# Varying a nanobody against a Bdellovibrio HPt domain

The target was an HPt (histidine phosphotransfer) domain-containing protein from Bdellovibrio bacteriovorus, of which the sequence here may be a single domain. The binding site was a largely helical surface rich in charged side chains, and the binder was a 126-residue nanobody.

Target sequence: MAAMIVPVESKVKYLRRRDAELESLLGMIVGAELFELGKKVGHQVKGNAATFEFNDLTDLGKRLEAACLAEDGQAVQSAAQELKQKVTALLEQYS

Starting nanobody: QVQLQESGGGLVQAGGSLTLSCAVSGLSISHLAMGWFRQAPGKEREFVAAINSGGSSTYYTDSVKGRFTISRDNAKNTVFLQMNSLKPEDTAVYYCAAGYGWKYLRRGITDVIDYWGQGTQVTVSS

Computed backbone of the complex, before any changes:
Amino acid sequence: MAAMIVPVESKVKYLRRRDAELESLLGMIVGAELFELGKKVGHQVKGNAATFEFNDLTDLGKRLEAACLAEDGQAVQSAAQELKQKVTALLEQYS
Amino acid sequence: QVQLQESGGGLVQAGGSLTLSCAVSGLSISHLAMGWFRQAPGKEREFVAAINSGGSSTYYTDSVKGRFTISRDNAKNTVFLQMNSLKPEDTAVYYCAAGYGWKYLRRGITDVIDYWGQGTQVTVSS
Repeated sequence: MAAMIVPVESKVKYLRRRDAELESLLGMIVGAELFELGKKVGHQVKGNAATFEFNDLTDLGKRLEAACLAEDGQAVQSAAQELKQKVTALLEQYS
Repeated sequence: QVQLQESGGGLVQAGGSLTLSCAVSGLSISHLAMGWFRQAPGKEREFVAAINSGGSSTYYTDSVKGRFTISRDNAKNTVFLQMNSLKPEDTAVYYCAAGYGWKYLRRGITDVIDYWGQGTQVTVSS
């Protein structure tokens, strides 16, 4: 199925949600809540970033999800931090 | 499945008080910013109050400052809105809202709200 054109407003909304979630993740201590939120965010980015034309985020979503499934706190922080940096840079493009 | 359930609404005389509660199930609110919005008939939904995840910062729309207090009890997974000195202009459906984006919510940006309650009616008679 051909990709739909995604309005800028929808892209900004998507990025703001990810930015907010990632900021929360990076402030959490290692534990079940961190891994649950990280799995959700990673899974969503893996599954839908390309729909918003953010194809470069997909592999980071996979990394974040995998790190959370492995309960590897350092890998979670590394993936979340890199993903946060890319999301922030993308948001600046629309400001 | 995450659910936000408001309670405590009703009919009250002007000058009276009500306490609204928002019980959250399916997700801990300990890392969520929480807020209250309201919608009067024929008007758009408007921001009322917000509180950050730790409870250390609150923000209110001008028309309710000094009369309304938002608070949270993370152990009970519940958020409250104490409404004092109620006016007929406060009549509205009140909605509980939750999201991770305190920095956006305190600016009135609802893009980051992930969860909305169904609303509870508050009616203030003169």

Residues are numbered sequentially along each chain, not by an antibody scheme. Every structure and outcome was computed, with effects judged by comparing modelled interfaces, and none was measured.

At the start, the nanobody's CDR3 lay along the target stretch from K13 to S24 and reached target L37, while H31 in CDR1 met target M28 and E33. Each variant was built from and compared with the incumbent, the best design up to that point.

## 1. K103Y

The complex between the target and the K103Y variant was predicted to hold less tightly than the starting one. In CDR3, K103 had formed salt bridges with target D19 and E23, despite lying near the target's positive K84. Tyrosine only grazed E23, while binder H31 gained packing against target E33. The two salt bridges were probably worth more than any relief from repulsion, and the lysine stayed.

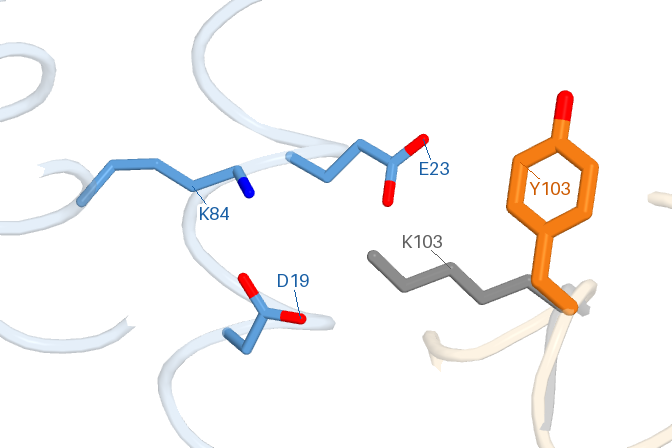
K103Y beside target D19, E23 and K84, with the old side chain gray, the new one orange and target residues blue. The close-ups each come from a single predicted structure, whose polar contacts are dashed; the text follows the consensus of the predictions, so the two can differ.

## 2. D114R

Relative to the incumbent, D114R was predicted to bind far worse. D114 in CDR3 had made a salt bridge with target R17, close to the target's negative E21. Arginine might seem a good partner for that glutamate, but it would also confront R17 with a like charge. The variant could not be placed reliably on the target, so that repulsion remained an inference.

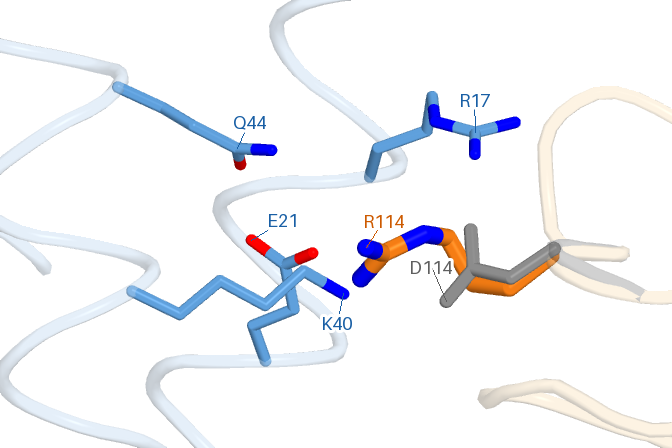
D114R laid onto the earlier pose, with target R17, E21, K40 and Q44.

## 3. S28V

S28V appeared inconsequential for predicted binding. Serine and valine alike only brushed target E33 from CDR1, which suggested a peripheral position with little to gain from a greasier side chain. Binder H31 again picked up packing on E33, to no evident benefit, and S28 was retained.

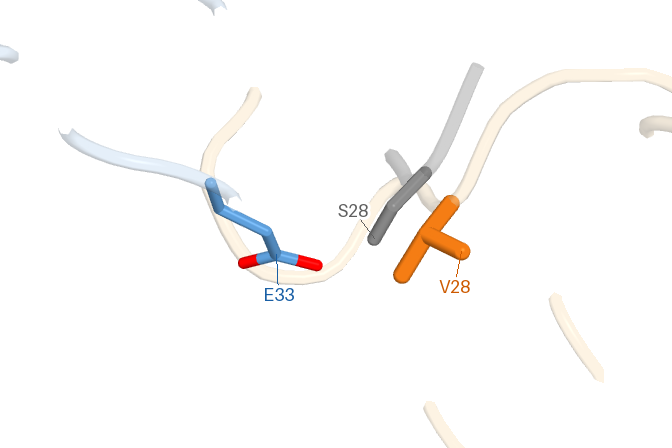
S28V near target E33.

## 4. W102Y

Computationally, the binder carrying W102Y bound more favorably than the incumbent. Neither tryptophan nor tyrosine at this CDR3 position made a persistent contact with the target, so the contacts did not explain the gain. The smaller ring may have suited the loop's conformation better. This variant became the incumbent.

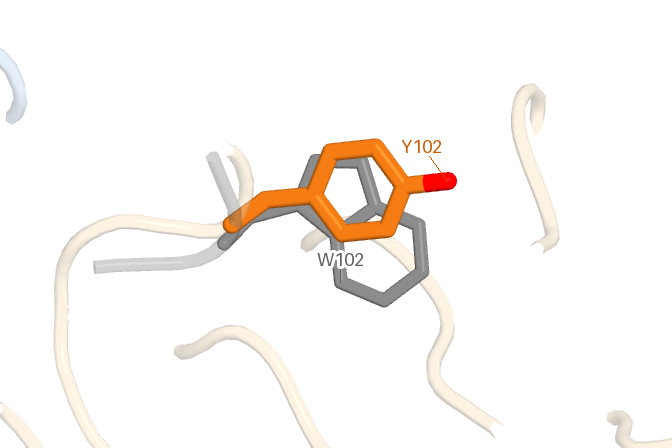
W102Y, with no target residue close enough to be drawn.

## 5. D114A

Carrying D114A, the binder was predicted to bind far worse than the incumbent. Alanine removed the carboxylate that had paired with target R17, and no trustworthy pose emerged. Unlike arginine, it added neither bulk nor positive charge, so the loss of aspartate's own interactions was the likelier cause. D114 stayed.

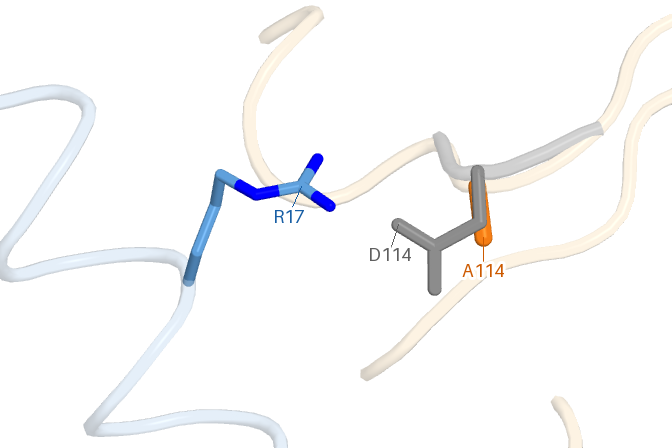
D114A laid onto the earlier pose, with target R17.

## 6. Y104F

The modelled complex with the Y104F variant was much weaker than the incumbent's. Y104 in CDR3 had rested against target R16, D19 and A20 and hydrogen-bonded to D19. Phenylalanine lacks only the hydroxyl, yet its position on the target became uncertain. This pointed to the hydroxyl, a good donor to a carboxylate, as an important anchor, and tyrosine was kept.

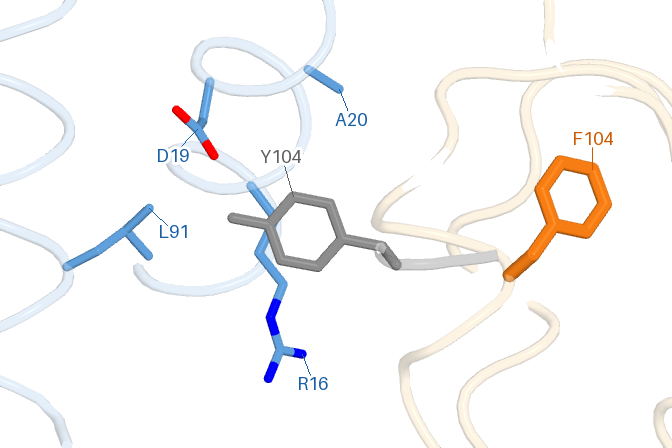
Y104F laid onto the earlier pose, with target R16, D19, A20 and L91.

## 7. S28G + G101L

Against the incumbent, S28G + G101L was expected to bind far worse. Binder S28 had lightly touched target E33, and G101 in CDR3 had just reached target A20. The variant had no dependable pose. Leucine may have crowded the helix or denied the loop a bend that glycine allows, but neither mutation was tested alone, and both were dropped.

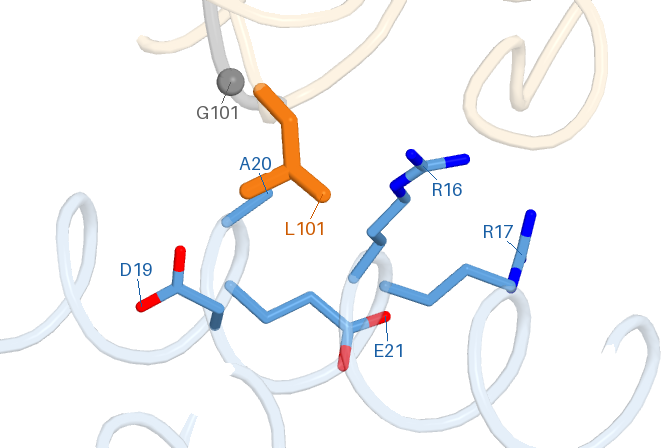
G101L laid onto the earlier pose, with target R16, R17, D19, A20 and E21.

## 8. Y104K

Y104K appeared strongly detrimental to predicted binding. Lysine could in principle pair with target D19, but it gave up the ring that had covered target R16 and A20 and brought a positive charge toward R16. No reliable arrangement was found. Together with Y104F, this suggested that the site favored a ring and a hydroxyl in combination, so Y104 remained.

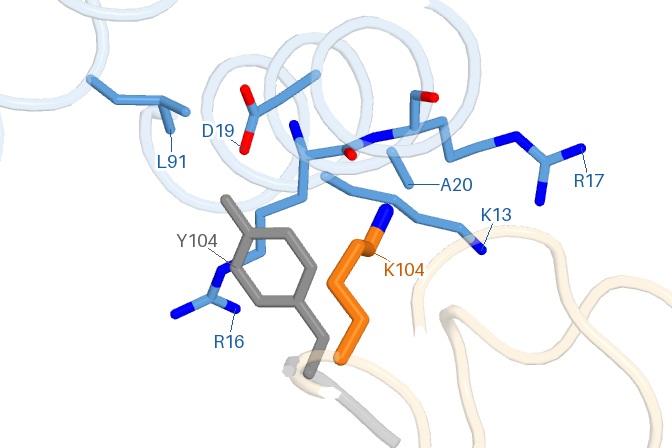
Y104K laid onto the earlier pose, with target K13, R16, R17, D19, A20 and L91.

## 9. I113V

In the calculations, the binder carrying I113V compared favorably with the incumbent. This CDR3 residue had only slight contact with target R17 both before and after the mutation. Valine keeps isoleucine's branched, hydrophobic character with one carbon fewer, but the contacts offered no reason for the improvement. The new incumbent carried W102Y + I113V.

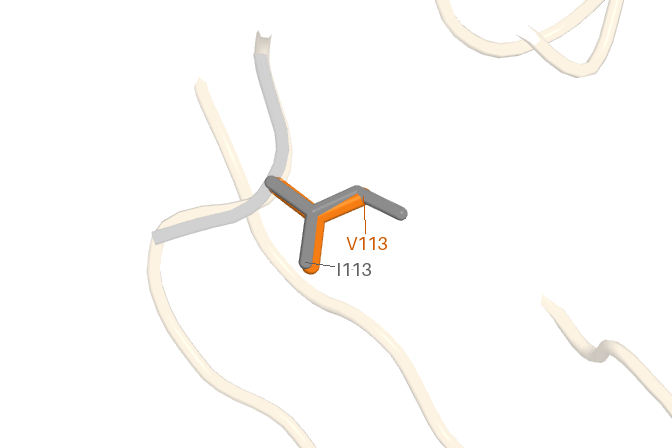
I113V, with no target residue near enough to be drawn.

## 10. D114N

With D114N, the binder was predicted to bind worse than the incumbent. The salt bridge to target R17 dwindled to a glancing contact, although binder V113 gained a backbone hydrogen bond to R17. Asparagine's similar shape and polarity may explain why it preserved a pose where alanine and arginine had not. The remaining deficit suggested that the negative charge itself mattered, and aspartate was kept.

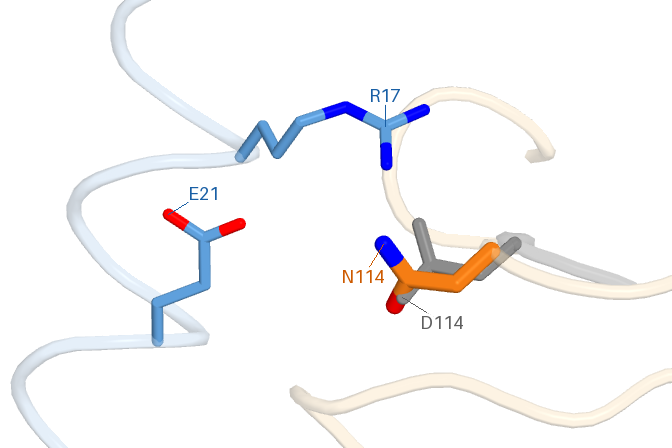
D114N beside target R17 and E21.

## 11. Y100R + D111L

The complex with the Y100R + D111L variant was predicted to be far weaker than the incumbent's. In CDR3, Y100 had lain against target A20, E21, S24 and L37. Binder D111 had packed against target K13 and R16, with a salt bridge to R16 and a backbone hydrogen bond to R17. The variant could not be positioned with confidence. Putting a charge on a partly hydrophobic patch and removing one from a basic patch were both plausible costs, and neither mutation was kept.

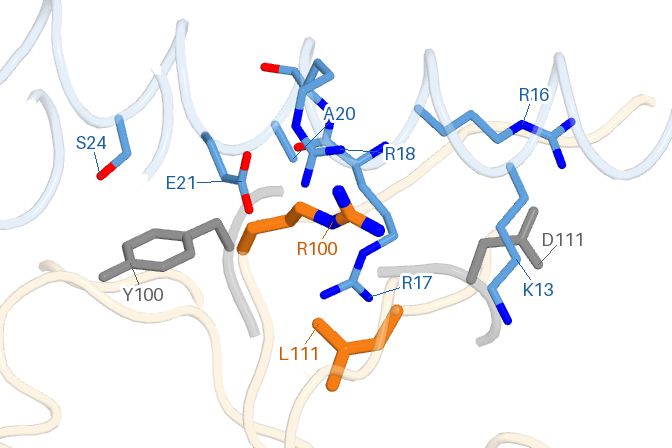
Y100R + D111L laid onto the earlier pose, with target K13, R16, R17, R18, A20, E21 and S24.

## 12. K103L + I109S

Relative to the incumbent, K103L + I109S bound far worse in the model. Leucine could not replace lysine's salt bridges to target D19 and E23, and serine offered little of the hydrocarbon surface that I109, also in CDR3, had pressed against target R16. No convincing pose resulted. The outcome agreed with the earlier cost of losing K103, but left the share due to I109S unknown. The incumbent stood.

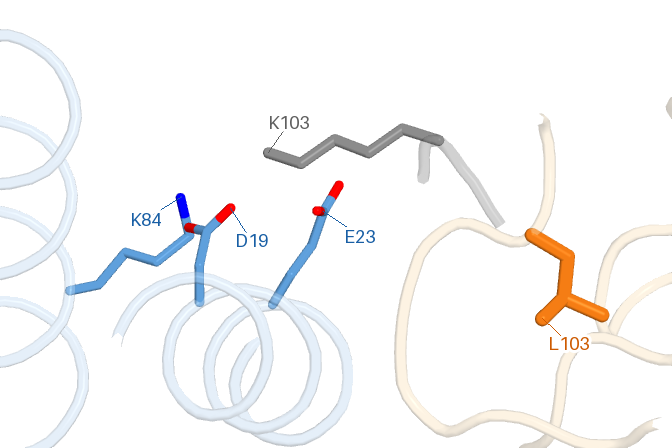
K103L laid onto the earlier pose, with target D19, E23 and K84.

## 13. D111G + D114Y

D111G + D114Y appeared highly unfavorable for computed binding. The pair removed both carboxylates that had engaged target R16 and R17, and the variant's placement was unreliable. Since every single replacement of D114 had already fared badly, this result said little about D111 itself. Both aspartates stayed.

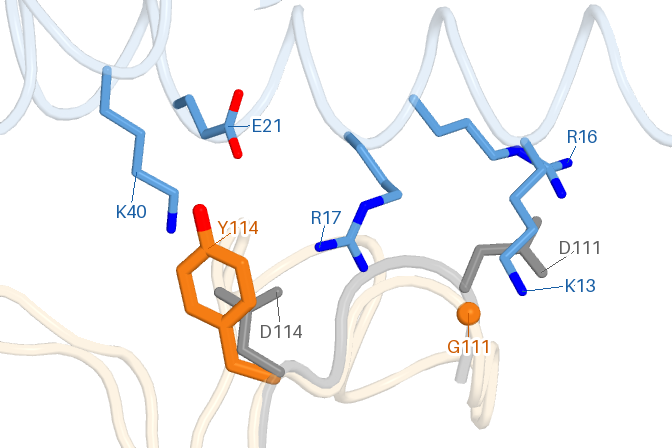
D111G + D114Y laid onto the earlier pose, with target K13, R16, R17, E21 and K40.

## 14. Y100M

Computationally, the binder carrying Y100M bound less favorably than the incumbent. Methionine kept tyrosine's packing against target A20, E21 and L37 but lost that against S24. A flexible, nonpolar chain probably covered this partly polar surface less well than a flat ring, and it was not adopted.

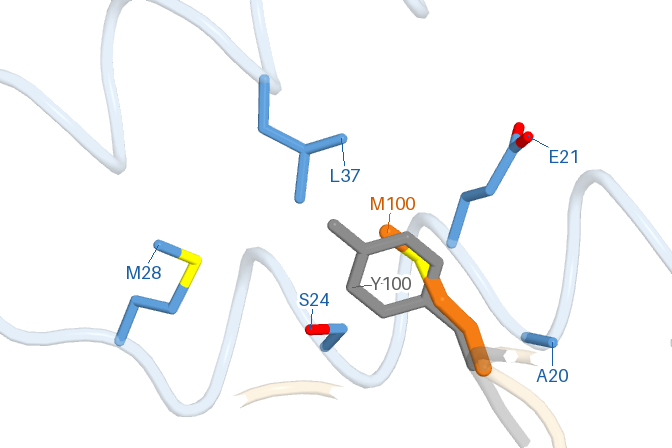
Y100M among target A20, E21, S24, M28 and L37.

## 15. Y100P

Carrying Y100P, the binder was expected to bind far worse than the incumbent. Proline still met target A20 and E21 but reached neither S24 nor L37. Across tyrosine, methionine and proline, predicted binding fell as coverage of this patch shrank, though proline may also have strained the CDR3 backbone. The incumbent was unchanged.

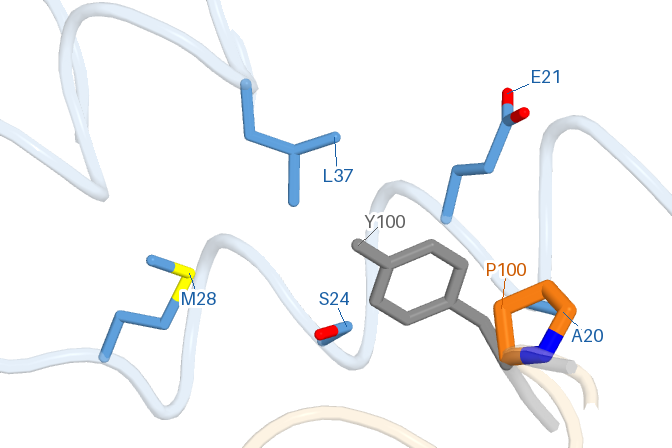
Y100P with target A20, E21, S24, M28 and L37.

## 16. Y100I + Y104E

The Y100I + Y104E variant formed a much weaker predicted complex than the incumbent did. Both tyrosines were gone, one from the patch of target A20, E21, S24 and L37 and the other from target R16 and D19, and the pose was uncertain. Glutamate would face D19 with a like charge where tyrosine had made a hydrogen bond. The separate costs could not be resolved, and both mutations were discarded.

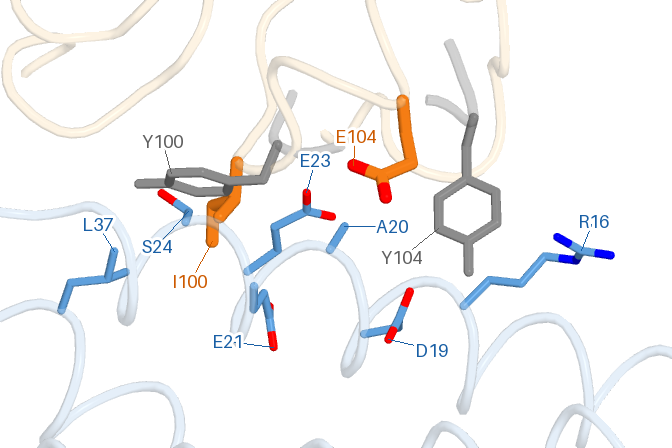
Y100I + Y104E with target R16, D19, A20, E21, E23, S24 and L37.

## 17. K103Y + D111N

Compared with the incumbent, K103Y + D111N was predicted to bind far worse. Binder Y103 lost lysine's salt bridges and only skimmed target E23. Binder N111 kept the backbone hydrogen bond to target R17 and made one to the backbone of target K13, but lost the R16 salt bridge and the packing on K13 and R16.

Elsewhere, binder V112 shifted from target R16 to A20, which binder Y100 no longer packed against. Binder Y102 gained a backbone hydrogen bond to target E23, and binder H31 packed on target E33. These new contacts apparently could not replace the charge pairs, and the variant was set aside. K103Y alone had cost less, hinting that D111N added harm, although that comparison involved an earlier incumbent.

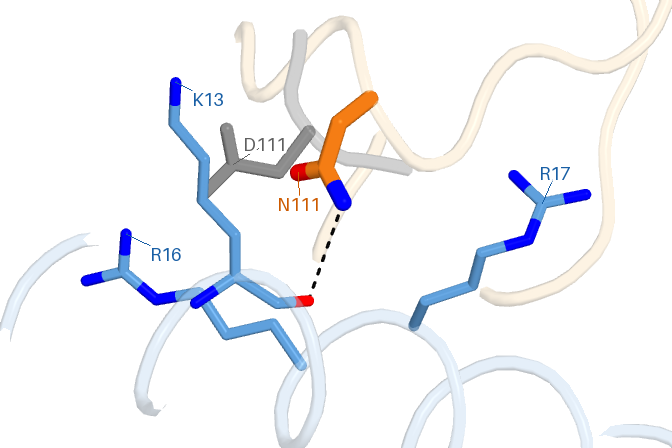
D111N beside target K13, R16 and R17.

## 18. V112S

V112S appeared detrimental to predicted binding. Valine in CDR3 had packed against target R16, whereas serine made only a faint contact with target A20. Arginine has a hydrocarbon stem beneath its charged tip, which valine was probably better suited to cover. V112 was retained.

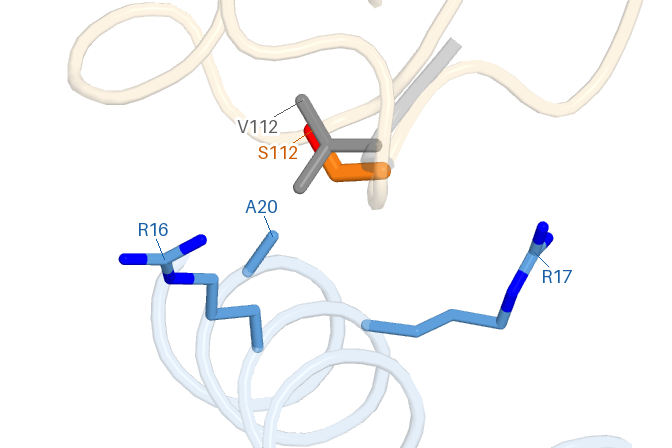
V112S near target R16, R17 and A20.

## 19. S30R + Y100H

In the model, the binder carrying S30R + Y100H bound more favorably than the incumbent. In CDR1, S30 had scarcely reached target E33, but the longer, positive arginine formed a salt bridge with it, and neighboring H31 gained packing on E33. Binder H100 preserved tyrosine's packing against target A20, E21, S24 and L37 and added a hydrogen bond to S24. Either mutation, or both, could have supplied the gain, and the two were carried forward together.

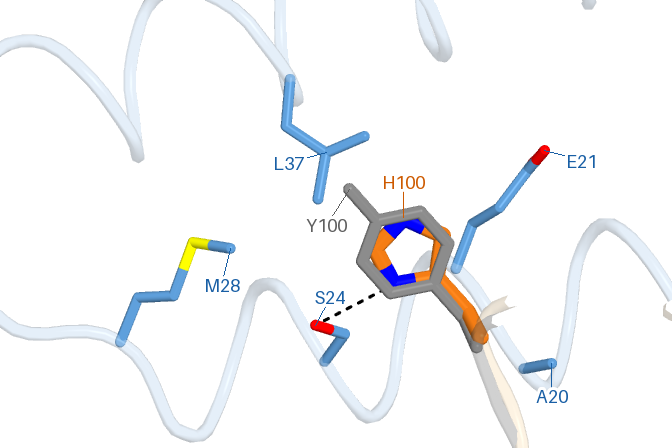
Y100H among target A20, E21, S24, M28 and L37.

## The resulting design

The best design overall carried S30R + Y100H + W102Y + I113V. It was predicted to bind far better than the starting nanobody, with a confidently modelled interface.

Final nanobody: QVQLQESGGGLVQAGGSLTLSCAVSGLSIRHLAMGWFRQAPGKEREFVAAINSGGSSTYYTDSVKGRFTISRDNAKNTVFLQMNSLKPEDTAVYYCAAGHGYKYLRRGITDVVDYWGQGTQVTVSS

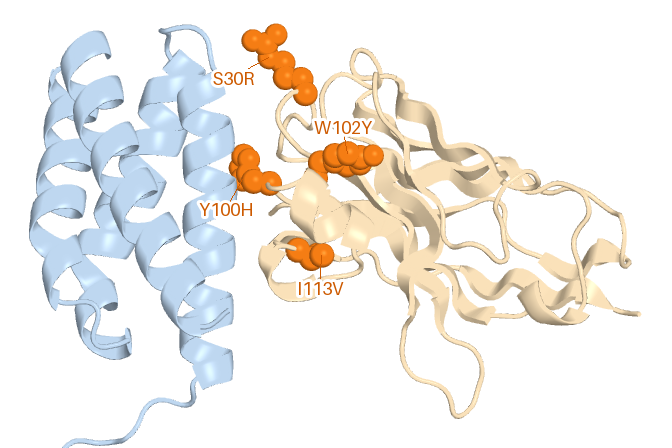
The whole final complex, with the target pale blue, the binder pale orange and side chains that differ from the start shown as orange spheres.

## What the predictions favored on this target

The predictions favored a CDR3 that matched the target's charges. Binder D114 opposite target R17 and binder K103 opposite target D19 and E23 were preferred to every replacement tried, despite a like charge near each. Binder D111 supplied another salt bridge, to target R16, though it was never mutated alone. Hydrophobic cover for R16 came from binder V112 and, with less direct evidence, I109.

Two ring positions completed the core. Binder position 104 favored tyrosine, packed against target R16 and hydrogen-bonded to D19. Position 100 favored a flat, polar ring spanning target A20, E21, S24 and L37, either tyrosine or, alongside S30R, histidine. In CDR1, the best design engaged target E33 through R30 and H31, with H31 also resting on target M28. The smaller Y102 and V113 were favored as well, for reasons the contacts did not reveal.

The changes to avoid, by these predictions, were neutralizing or reversing the paired charges, removing the hydroxyl or ring of Y104, leaving part of the patch under position 100 uncovered, and making V112 small and polar.